The target is an OmpR/PhoB-type domain-containing protein from Gammaproteobacteria, and the sequence shown may be just one domain of it. Its binding site comprises a helical face and adjoining strands joined by a short loop.

Target sequence: MKYKFLDFEFDSSSLILTKNNNDIAIRHNEAKLLALMISQPERVFSKEDILAEVWQDKVVSEQAVFQNISHLRGLFGNTAIKTFSKRGYQWQLALQTNSEICTGAPTKINVIEKAPSKSAKQLSS

Starting binder, a 64-residue minibinder: QNPFADDPLYGEILFFARENRDIIRRLGFDAFRSMWLREAPGSYEVSPEDLEEMLRRAFREINQ

The predicted pose of the binder on its target:
């Protein structure tokens, strides 16, 4: 299934990520994590859910999850994935699929509480 | 006991603290808090009380 967000296209069956028709390097587990989260963008995935779905029965440290989340944030921006204390991670960017393309909806990122104050000048330092 | 031991946000904070352990240990807690707030990986949802507690616990953990 093909997804569009920002200037990217991602095929969740082939795990191929492109930007403006150029292939973007992505590690296998990072691509699996991306595919998982965008397949259910309203779902909050626990750390355990991610470990089970992306690494399955492999023994890996929790640091692997944090590192993959950090790499995805590096690719798509810090606000692409939200971390909910006590719950887990949720995809935030609006998605368009090959079955339907909904324009004009990508800004519904929930700028809640501490919100986008950081976009305000960065003079708080 | 640490009520945040399995919390994903605490895990991120602790990972950040461990990656910067030497400088955080030298500069102290207030520097650590400022580093986290400026360099945090992205959006998160947490009460201010829990965030402060997580930062203090992570700081204590890297100083053990």
């Amino acid at each position: 299934m093909k997804y569009k967000f920002l200037d990217f296209e991602f095929d969740s069956s082939s795990l191929i990520l492109t930007k403006n028709n150029n292939d973007i390097a992505i590690r296998h587990n990072e691509a699996k994590l991306l595919a998982l989260m965008i397949s259910q963008p309203e779902r909050v995935f626990s750390k355990e859910d991610i470990l089970a779905e992306v690494w399955q029965d492999k023994v890996v440290s929790e640091q692997a999850v944090f590192q993959n989340i950090s790499h995805l944030r590096g690719l798509f921006g810090n606000t692409a994935i939200k971390t909910f204390s006590k719950r887990g991670y949720q995809w935030q960017l609006a998605l368009q699929t090959n079955s339907e393309i909904c324009t004009g909806a990508p800004t519904k990122i929930n700028v809640i509480e501490k919100a986008p104050s950081k976009s305000a000048k960065q003079l708080s330092s | 006991q640490n009520p945040f031991a399995d919390d994903p946000l605490y895990g991120e904070i602790l990972f950040f603290a461990r990656e910067n352990r030497d400088i955080i240990r030298r500069l102290g807690f207030d520097a650590f808090r400022s580093m986290w707030l400026r360099e945090a990986p992205g959006s998160y949802e947490v009460s201010p009380e829990d965030l402060e507690e997580m930062l203090r616990r992570a700081f204590r953990e890297i100083n053990q």

Initially, the binder's first helix lies against target F66, R73, T83 and Y89, while binder loop residues 43–46 run along target K82–S85. All structures and outcomes here come from computation, not measurement. Each variant is compared with the parent sequence, the best design up to that point.

Predicted affinity following L9->D turns out far lower. L9, in the first helix, packs against target T83 and S85, whereas the variant cannot be placed reliably. Partly burying a carboxylate in place of leucine is probably costly.

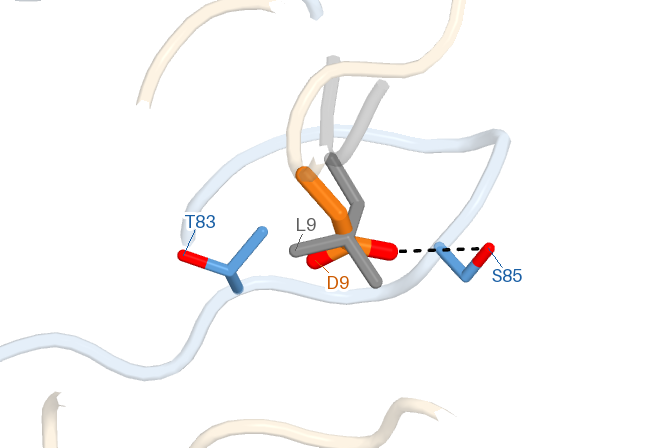
L9->D beside target T83 and S85, with the old side chain in gray, the new one in orange and target residues in blue. These views use one predicted model apiece and draw its polar contacts as dashes; the description keeps to bonds found in a majority of the models.

With G11->I and V46->H in place, the model suggests much weaker binding. Helix position 11 trades a glancing contact with target F66 for one with E62, and loop position 46 goes from packing against target S85 to only brushing it. Either larger side chain could be responsible.

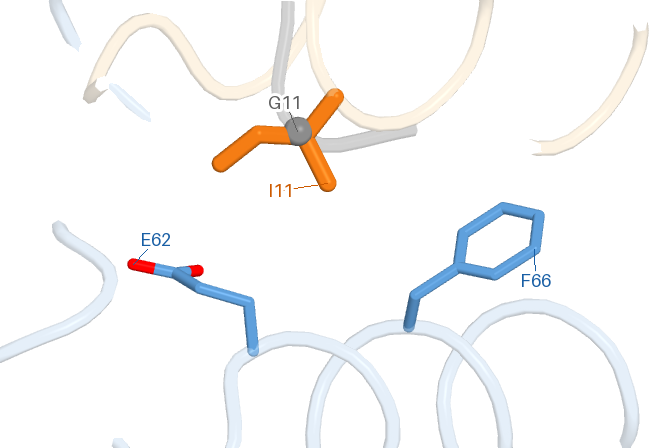
G11->I near target E62 and F66.

P41->F with E45->R is expected to make a far looser binder, and no dependable complex emerges. Loop residue P41 has no consistent target contact, but E45 forms a salt bridge with target K82 and pairs its backbone with T83 and S85. Arginine might repel K82, although its effect is not isolated.

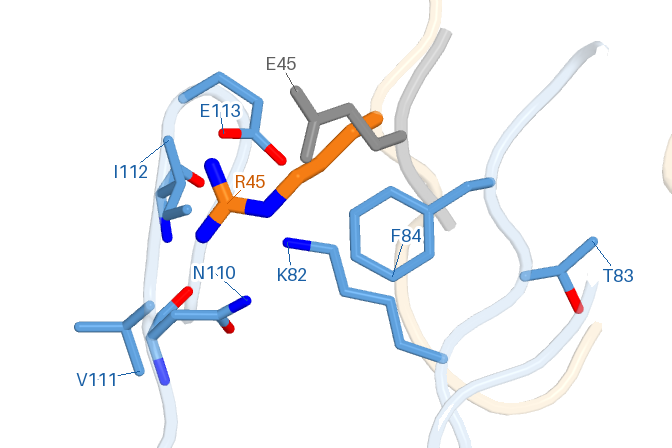
E45->R laid onto the parent's pose, near target K82, T83 and F84.

Computed affinity after D7->Q is far lower. Loop residue D7 hydrogen-bonds to target S85 and the K86 backbone, while glutamine merely rests against K86. Binder L9 and E45 gain backbone-mediated bonds to S85, but the salt bridges from binder E45 and D50 to target K82 and K86 disappear. A neutral amide seems to hold this target loop less well than a carboxylate.

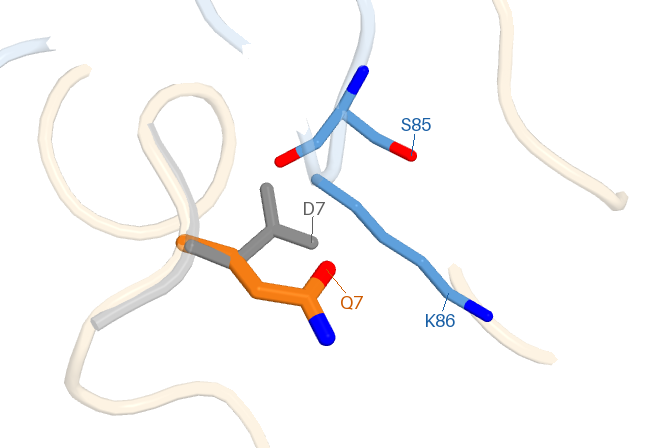
D7->Q beside target S85 and K86.

Carrying D7->E and E45->D, the binder is predicted to bind about as well as the parent. E7 preserves the hydrogen bonds to target S85 and K86. D45 keeps its backbone pairing with target T83 but loses the K82 salt bridge; the D50 bridge and the packing of binder L9 and V46 against S85 also go. These salt bridges therefore look dispensable, which points to position 7's own bonds as the costly loss with glutamine. The parent is retained.

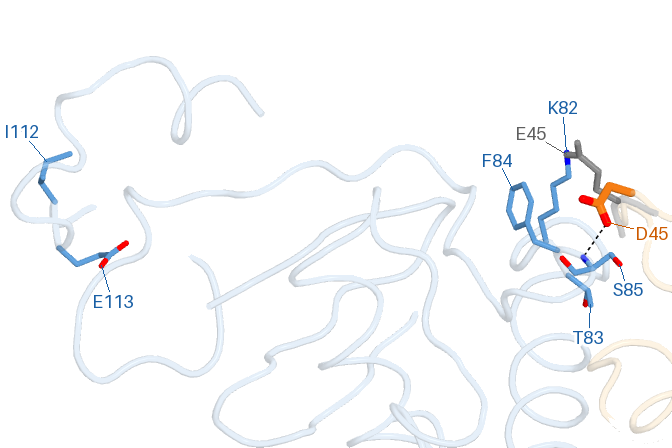
E45->D alongside target K82, T83, F84 and S85.

E12->R likely gives a much looser binder, with no reliable placement in the model. From the first helix, E12 forms a salt bridge with target R73, hydrogen-bonds to T83 and Y89, and packs against F66. Arginine would bring a like charge to R73 and could not accept those hydrogen bonds.

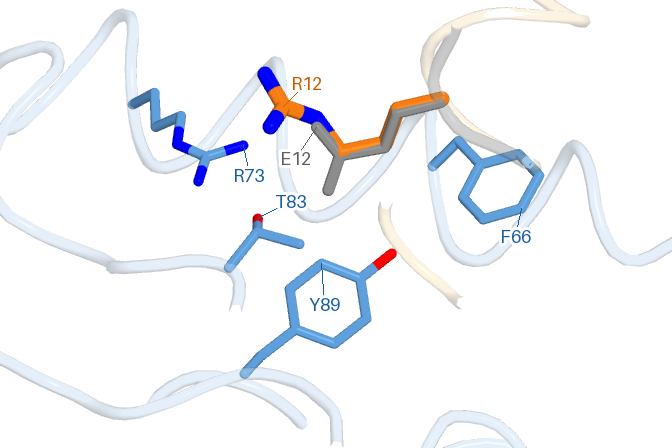
E12->R laid onto the parent's pose, among target F66, R73, T83 and Y89.

Modelled affinity following P8->R and P41->G is far lower, and the binding mode is unresolved. P8, at the start of the first helix, nestles against target T83, G88 and Y89, whereas P41 makes no lasting contact. A long, charged arginine may fit this niche poorly, but glycine could also loosen the binder's loop.

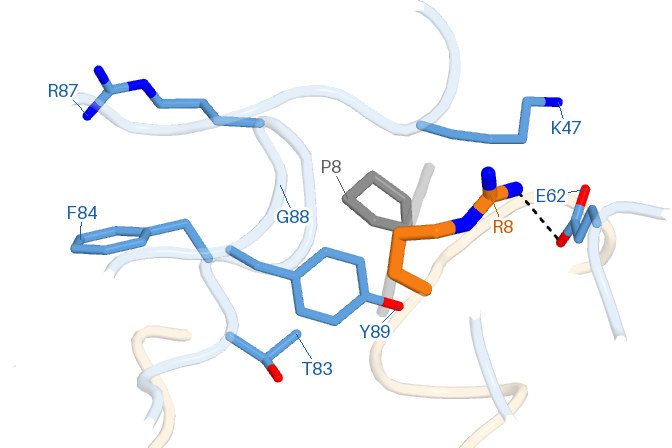
P8->R near target K47, T83, G88 and Y89.

With E12->A, predicted binding is much weaker, and the binder finds no well-defined position. Alanine cannot make the glutamate's bonds to target R73, T83 and Y89. Since it adds neither bulk nor positive charge, the result suggests that this polar network is itself needed.

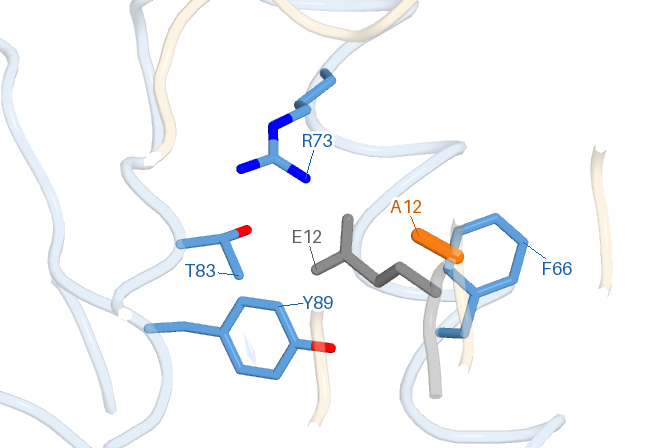
E12->A facing target F66, R73, T83 and Y89.

E45->V is expected to make a tighter binder. Valine replaces the salt bridge to target K82 with packing against that residue, while keeping the F84 contact and the backbone bonds to T83 and S85. Binder S43 also comes to rest against target N78. A β-branched side chain plausibly favors the strand-like pairing and suits the nonpolar surfaces of K82 and F84. This variant becomes the parent sequence.

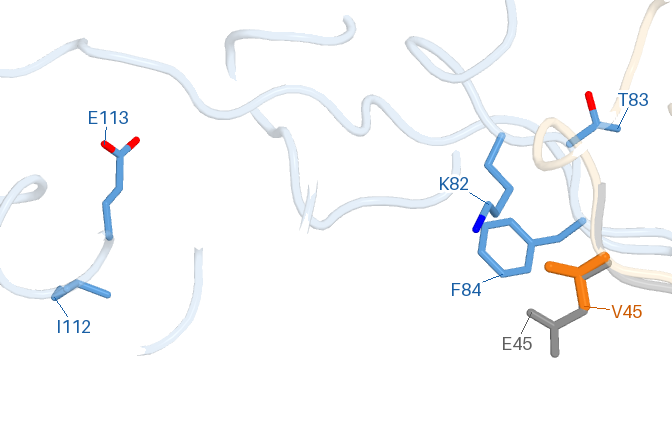
E45->V beside target K82, T83 and F84.

Predicted affinity following E12->D and F15->Y turns out higher. The shorter D12 keeps the salt bridge to target R73 and the hydrogen bonds to T83 and Y89, though it no longer packs against T83. One helical turn away, Y15 retains the phenylalanine's contacts with target F66 and Q67 and extends to S70. The backbone of binder P8 also gains a hydrogen bond to Y89. A closer-fitting helix may explain the gain, but neither substitution can be credited alone. Both are carried forward.

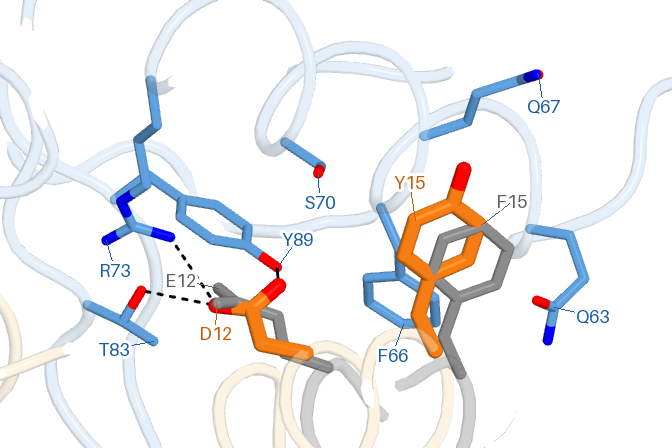
E12->D and F15->Y against target F66, Q67, S70, R73, T83 and Y89.

With R18->E in place, the model indicates far weaker binding. R18, further along the first helix, only grazes target Q63, and glutamate makes no persistent contact. So small a contact change does not explain the result, although the charge reversal might act at longer range or within the binder.

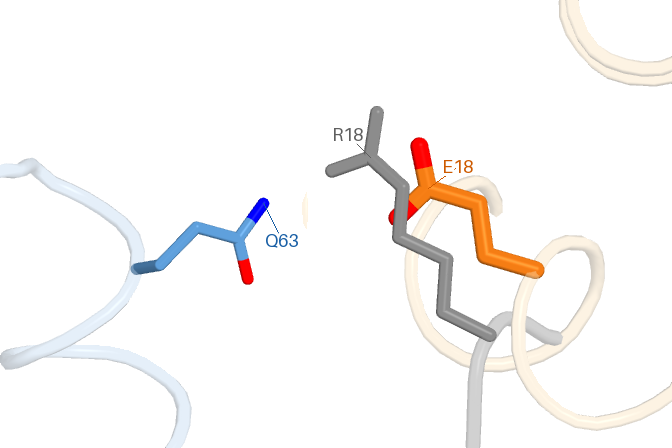
R18->E near target Q63.

L9->I is predicted to loosen binding greatly. Isoleucine still packs against target T83 and S85 and adds F84, and binder Y44 gains a hydrogen bond to target R73. However, binder P8 loses its K86 contact and its bond to Y89, and binder S43 loses its backbone bond to R73. Together with L9->D, this suggests that shape matters as well as hydrophobicity, with β-branching perhaps shifting the helix.

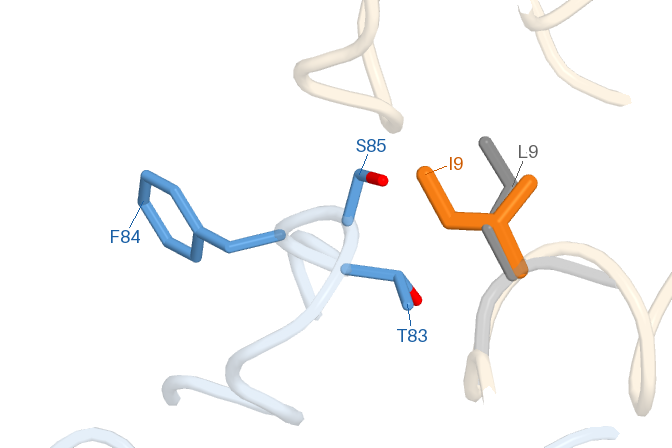
L9->I beside target T83, F84 and S85.

Computed affinity after D6->Y and D12->N is far lower, with no credible docked arrangement. Loop residue D6 bonds through its backbone to target K47 and sits near the like-charged E62. Asparagine at position 12 cannot form the salt bridge with target R73. That loss would agree with E12->A and E12->R, but the bulky tyrosine may also contribute.

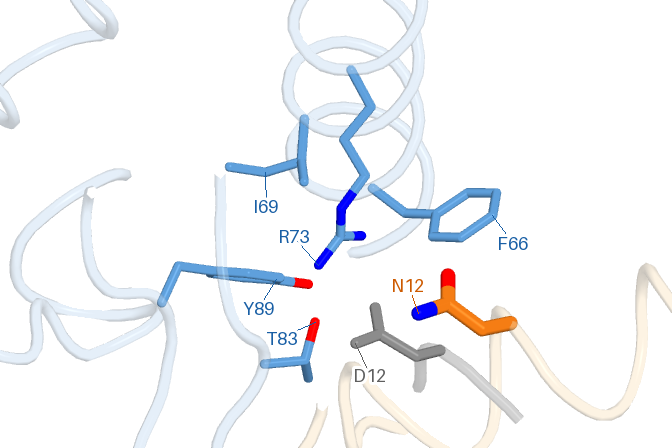
D12->N among target F66, R73, T83 and Y89.

Carrying S43->A, the binder is expected to bind more weakly. Alanine keeps this loop position's backbone pairing with target T83 and packs against K82, but loses the N78 contact and the backbone bond to R73. The serine hydroxyl may help seat the loop against this polar patch.

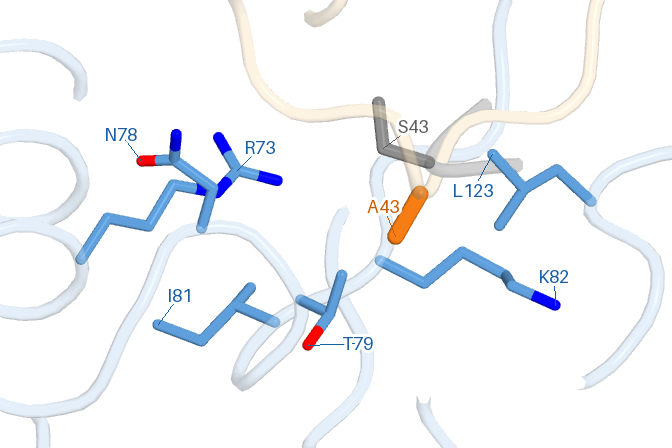
S43->A near target R73, N78 and K82.

V45->I leaves the binder, by prediction, neither appreciably tighter nor looser. Isoleucine reproduces valine's packing against target K82 and F84 and its backbone bonds to T83 and S85. The extra carbon apparently adds little, and valine stays.

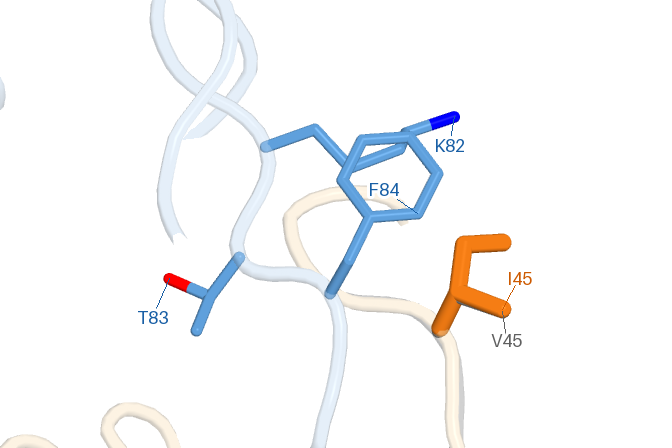
V45->I beside target K82, T83 and F84.

Modelled affinity following P41->K turns out higher. Both proline and lysine make only marginal contact with target T79, but binder S43 gains a hydrogen bond to the target N78 backbone. The benefit may be indirect, with the loop settling differently once proline is replaced. Earlier substitutions here were paired with others, so they do not show whether lysine specifically is needed. P41->K is kept.

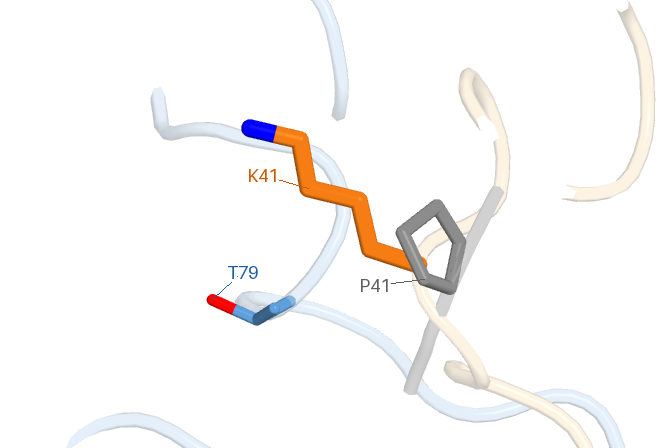
P41->K near target T79.

The best design overall combines E12->D, F15->Y, P41->K and E45->V. It is predicted to bind far better than the starting binder, with a confidently modelled interface.

Final sequence: QNPFADDPLYGDILYFARENRDIIRRLGFDAFRSMWLREAKGSYVVSPEDLEEMLRRAFREINQ

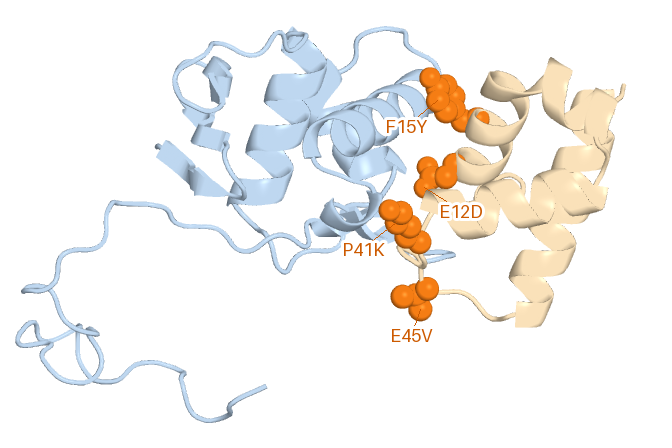
The final complex, with the target in pale blue, the binder in pale orange and side chains that differ from the start as orange spheres.

For this target, the predictions favor a carboxylate at binder position 12, engaging target R73, T83 and Y89, and another at position 7, bonding to target S85 and K86. Between them, binder P8 and L9 supply close nonpolar packing around target T83, while an aromatic residue at position 15 covers target F66 and Q67. In the binder loop that pairs with the target strand, they favor serine at 43, valine or isoleucine at 45, and lysine over proline at 41. They disfavor losing the negative charge at 7 or 12, aspartate or isoleucine at 9, glutamate at 18 and alanine at 43. Arginine at 8 or 45 and added bulk at 6, 11 or 46 also warrant caution, although these appear only in paired substitutions.